Researcher: The target is a cyclase from the PVC group of bacteria, possibly one domain of it. The site is a stretch of beta strands and adjoining loops, and the binder is a helical minibinder of 79 residues.

The target sequence is MPHLLVHHKVKDFPTWKAGYDDHKHARDAAGLKELHLLQGAEDPNDVVLLFAAEDLGKMREFLGSDDLKDTMARLGVVPPPLLVELA

The starting binder is MSDEEVAEHLRRIIRIALNAFGFEKNGEAAPPLAQAVYAQAAQIGRVSGDLEEVEARLEKMSMEELKDFLRGVLRRLEQ

The two are predicted to dock like this:
Amino acid sequence: MPHLLVHHKVKDFPTWKAGYDDHKHARDAAGLKELHLLQGAEDPNDVVLLFAAEDLGKMREFLGSDDLKDTMARLGVVPPPLLVELA
Amino acid sequence: MSDEEVAEHLRRIIRIALNAFGFEKNGEAAPPLAQAVYAQAAQIGRVSGDLEEVEARLEKMSMEELKDFLRGVLRRLEQ
């Protein structure tokens, strides 16, 4: 099963989490299912996500989309995010 | 993003998980992802058993070696 591993810092975790939750419809359309979310113990704004990726084509289109880019900027993701596929 | 920039992100992910494993809260077990990373790291540090030695080894690993480490973590989670 392919996976997507994500790591980035955010400016404010509660703000980011609310918008991340509101953006679930876009991840669903991309075939991404959240498996794990971790925050840094010493920095709660340090975020790790692991997703199952059910459709790599849809995932790659989403990862390259303006929607994701604009959403990350709006929600305070500190660039650059790590977005890496693990097969 | 360069291979070394990716590698630094991957090392940070592993550190976050190992740190999460090291904290027990209210008698609850560490998150499954943290447990899986710890188990995988313990396999690397089998000879020393020292997390500082594990971190030193992770620092020397290439991006591809770090990805292979994380593929091992995924296999543990899928069992």

Modeller: The target's strands present hydrophobic Leu5, Leu38, Val48, Leu50, Leu82 and Leu86 alongside His3, His7 and His36. Binder helices 1, 2 and 4 lie against them. Every structure and binding outcome here is computed, not measured. Each mutant is compared with the reference, the best design so far.

Researcher: What does Glu78 to Tyr do, in binder helix 4?

Modeller: Predicted affinity decreases. The glutamate only grazes target Met1 and His3, whereas tyrosine rests on target Leu35 and hydrogen-bonds to His36. However, binder Pro31 leaves target Leu38 and binder Leu77 leaves His36, losses that may outweigh the gain.

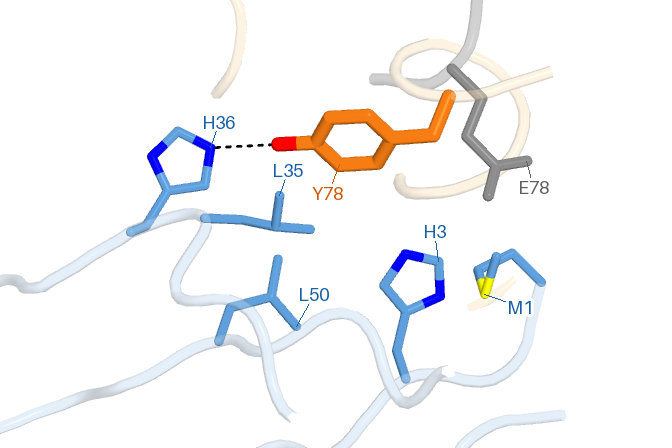
Binder Glu78 to Tyr, with the old side chain gray, the new one orange, and target residues including His3, Leu35 and His36 blue. Only one of the repeated predictions is pictured each time, with dashes for its possible hydrogen bonds; the text follows the consensus of the predictions, so the two can differ.

Researcher: And Leu33 to His in helix 2, with Leu74 to Gln in helix 4?

Modeller: The pair is predicted to impair binding severely. In the reference, Leu33 contacts target His36 and Leu38, while Leu74 sits against target His3, Leu50 and Leu86. The mutant cannot be placed reliably on the target. Polar groups probably suit these largely hydrophobic patches poorly, though neither substitution is isolated.

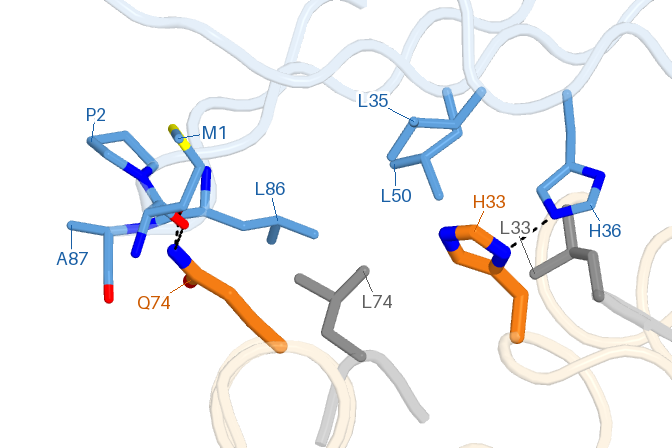
Binder Leu33 to His and Leu74 to Gln, with target residues including His36, Leu50 and Leu86.

Researcher: What about Leu33 to Tyr alone?

Modeller: It comes out far behind in the prediction. Tyrosine keeps target Leu38 but loses His36, and binder Pro31 and Leu77 lose their contacts with that same patch. The ring may be too bulky to let its neighbours settle.

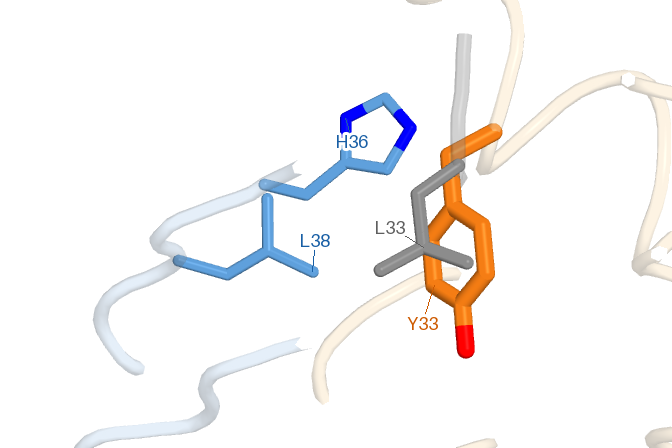
Binder Leu33 to Tyr beside target His36 and Leu38.

Researcher: Suppose we change Met1 to Phe at the binder's N-terminus and Leu70 to Phe in helix 4.

Modeller: Predicted affinity decreases sharply. Phe1 adds target Pro81 to methionine's contacts with Pro80 and Leu82, and Phe70 presses on target Leu5 and Leu86, which leucine hardly reaches. Among other shifts, binder His9 loses its hydrogen bond to target His7. That loss may matter, but neither substitution can be singled out.

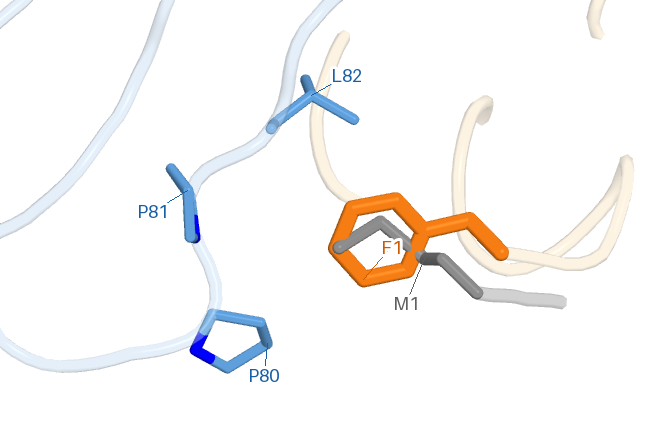
Binder Met1 to Phe beside target Pro80, Pro81 and Leu82.

Researcher: How does His9 to Arg fare, in helix 1?

Modeller: It is predicted to improve binding and becomes the reference. Like histidine, arginine hydrogen-bonds to target His7 and lies against Leu82, but it also bonds to the backbone of target His7 and Pro80. Its longer reach and multiple donors likely explain the gain, despite binder Ile16 losing touch with target Gly40.

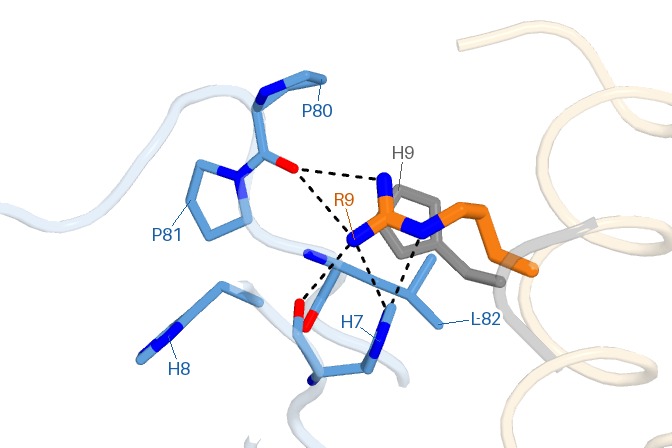
Binder His9 to Arg, with target residues including His7, Pro80 and Leu82.

Researcher: What happens with Leu74 to Ser and Leu77 to Asn, both in helix 4?

Modeller: There is a large decrease in predicted affinity. Serine retains target His3 but gives up Leu50 and Leu86. Asn77 keeps leucine's contact with target His36, adds a hydrogen bond to it and reaches Leu50. These additions plausibly cannot replace the hydrophobic surface of two leucines.

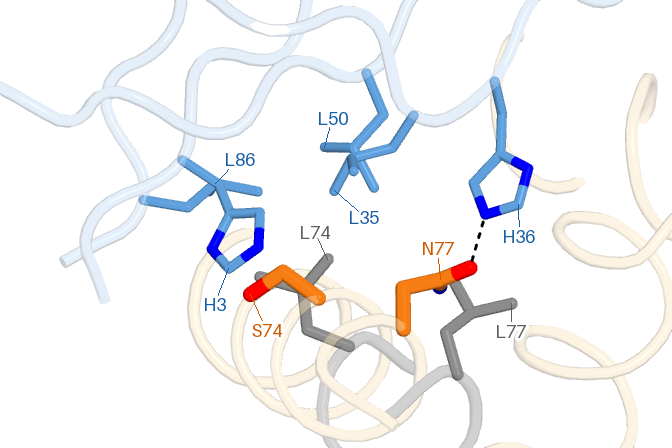
Binder Leu74 to Ser and Leu77 to Asn, with target residues including His3, His36, Leu50 and Leu86.

Researcher: And Leu74 to Val?

Modeller: Predicted affinity is essentially unchanged, so leucine stays. Valine holds target His3 and Leu50 but loses Leu86, which binder Arg71 now contacts. A smaller aliphatic side chain seems sufficient here.

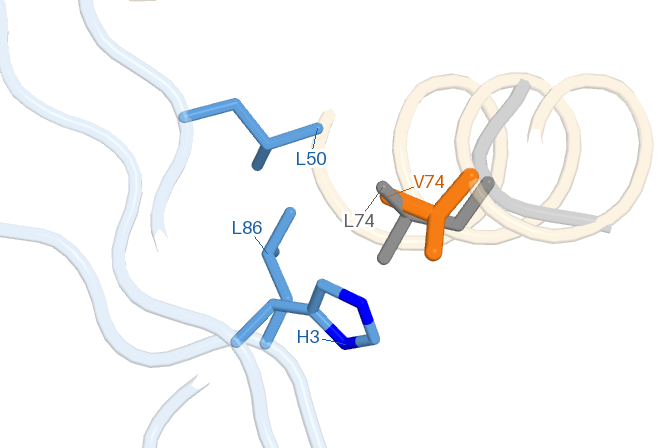
Binder Leu74 to Val beside target His3, Leu50 and Leu86.

Researcher: What of Leu10 to Phe in helix 1, together with Leu74 to Phe?

Modeller: That mutant falls far behind in the prediction. Phe10 leans on target Leu82 and Val84, which leucine only brushes, and Phe74 trades target His3 for Leu5. Meanwhile binder Val6 loses target Leu82, and binder Leu77 loses target His36. One or both rings may push neighbouring residues off the surface.

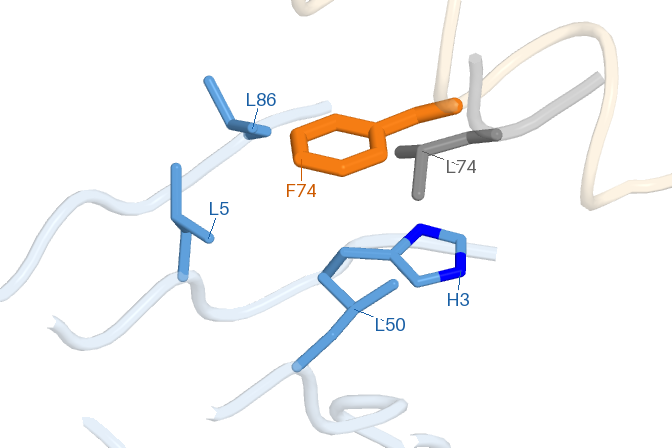
Binder Leu74 to Phe beside target His3, Leu5, Leu50 and Leu86.

Researcher: How about Gly22 to Glu in helix 1, with Ala42 to Gly in helix 2?

Modeller: Predicted affinity increases, and both join Arg9 in the reference. Neither position has a lasting target contact before or after, so the contacts do not explain the gain, and each substitution's share is unknown.

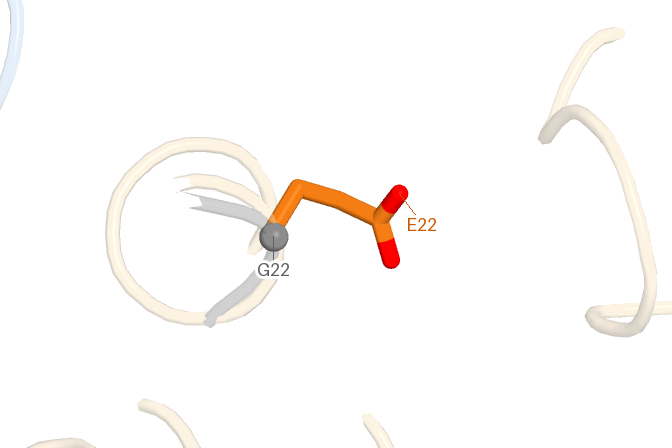
Binder Gly22 to Glu, with no target residue near enough to draw.

Researcher: What does Ala17 to Leu do, in helix 1?

Modeller: It is predicted to impair binding greatly. Leucine settles against target Leu38, which alanine scarcely meets, but binder Val6, Arg12 and Pro32 lose target Leu82, His7 and His36, respectively. The added bulk may act as a wedge.

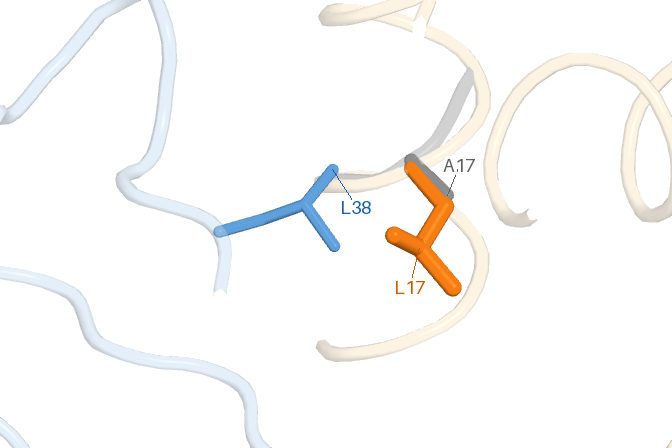
Binder Ala17 to Leu beside target Leu38.

Researcher: And Ala39 to Tyr, in helix 2?

Modeller: It comes out about level in the prediction and is not kept. Neither side chain makes steady contact with the target, which probably explains the tolerance.

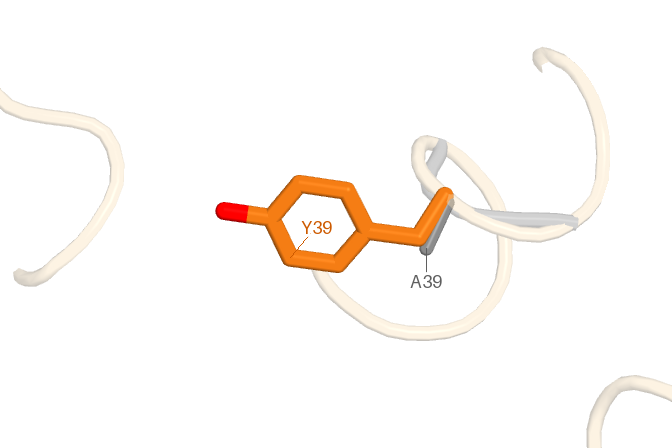
Binder Ala39 to Tyr, with no target residue within drawing range.

Researcher: What follows from Leu10 to Asp?

Modeller: Predicted affinity decreases steeply. Leucine only skims target Leu5, Leu82 and Val84, yet with aspartate no dependable binding arrangement emerges. Burying a charge by this hydrophobic patch is likely costly, and the binder's own packing might also suffer.

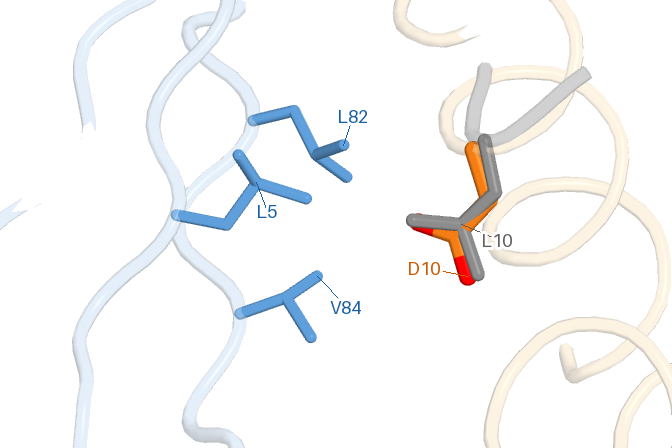
Binder Leu10 to Asp, laid onto the earlier design's pose beside target Leu5, Leu82 and Val84.

Researcher: How does Ile16 to Ala compare, in helix 1?

Modeller: The prediction puts it far behind. Isoleucine rests on target Val48, whereas alanine has no stable contact, and binder Arg12 also slips off target His7. A methyl group appears too short to cover this spot.

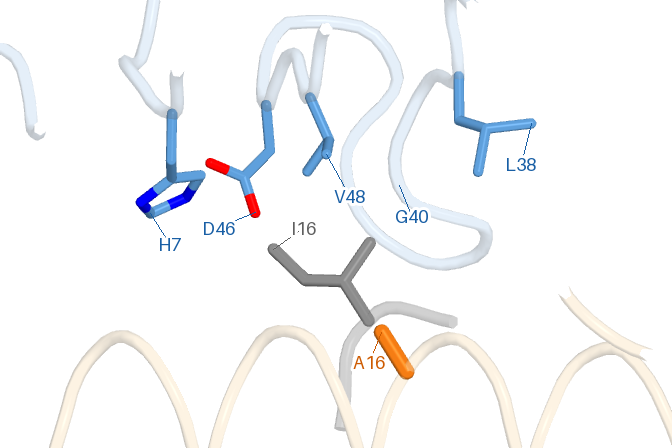
Binder Ile16 to Ala, with target residues including His7, Asp46 and Val48.

Researcher: What about Arg12 to Glu, in the same helix?

Modeller: Predicted affinity hardly moves, and arginine stays. Arginine forms a salt bridge with target Asp46 but sits near the positive target Lys9. Glutamate removes both interactions and brings its own negative charge near Asp46. Both contact target His7, which binder Ile16 now reaches too, so packing may matter more than charge here.

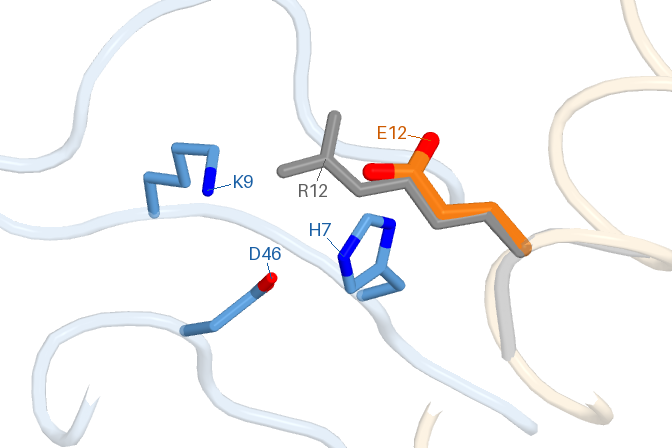
Binder Arg12 to Glu beside target His7, Lys9 and Asp46.

Researcher: And Arg11 to Lys in helix 1, with Gln40 to Arg in helix 2?

Modeller: Together they are predicted to impair binding. Neither position engages the target consistently in either design, so the contacts offer no reason.

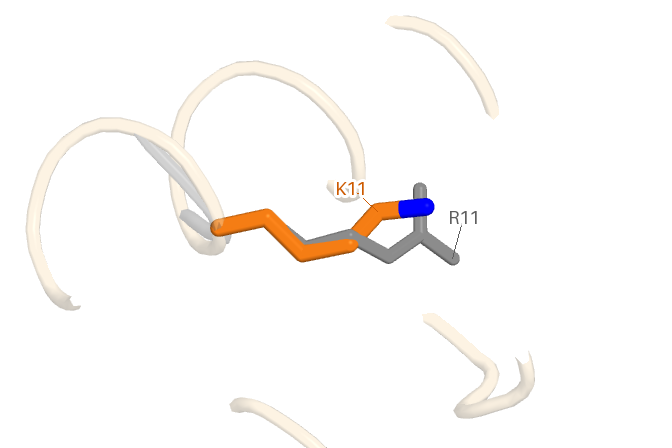
Binder Arg11 to Lys, with no target residue close enough to show.

Researcher: What if Gln40 to Arg comes with Tyr38 to Phe, also in helix 2?

Modeller: This mutant comes out behind in the prediction, again with no steady contacts, old or new, to explain it. The shared Arg40 is a suspect, but it never appears alone.

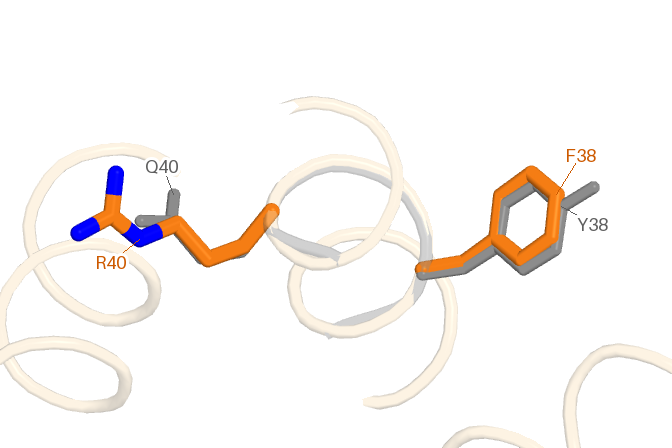
Binder Tyr38 to Phe and Gln40 to Arg, with no target residue near enough to draw.

Researcher: Which design is best overall?

Modeller: The one carrying His9 to Arg, Gly22 to Glu and Ala42 to Gly. It comes out ahead of the start in the prediction, with a confidently modelled interface.

Its sequence is MSDEEVAERLRRIIRIALNAFEFEKNGEAAPPLAQAVYAQAGQIGRVSGDLEEVEARLEKMSMEELKDFLRGVLRRLEQ

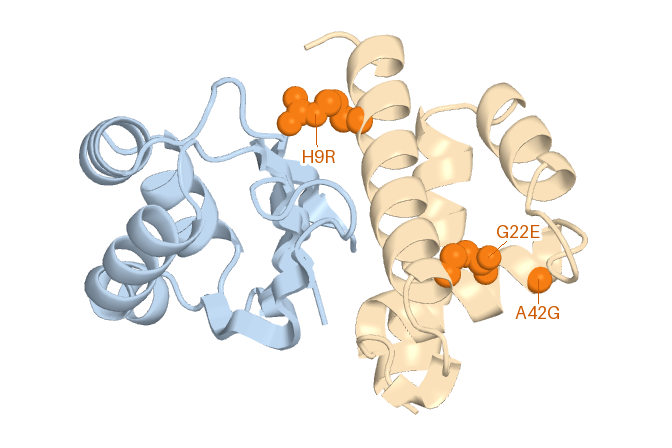
The final complex, with the target pale blue, the binder pale orange, and the substituted Arg9, Glu22 and Gly42 as orange spheres.

Researcher: So what does this target want from a binder?

Modeller: The predictions favor aliphatic side chains over the strands, plus a long hydrogen-bond donor, binder Arg9, reaching the backbone of target His7 and Pro80. They favor binder Ile16 on target Val48, binder Leu33 on target His36 and Leu38, and leucine or valine at binder position 74 on target His3 and Leu50. Binder Ile13 and Leu77 also pack in the interface, though neither is varied alone. Glu22 and Gly42 are favored as a pair, for reasons unknown.

They disfavor aspartate at binder position 10, alanine at 16, extra bulk at 17, 33 or 78, and paired polar or aromatic replacements of the aliphatic interface residues. Judge any new contact against the ones it displaces.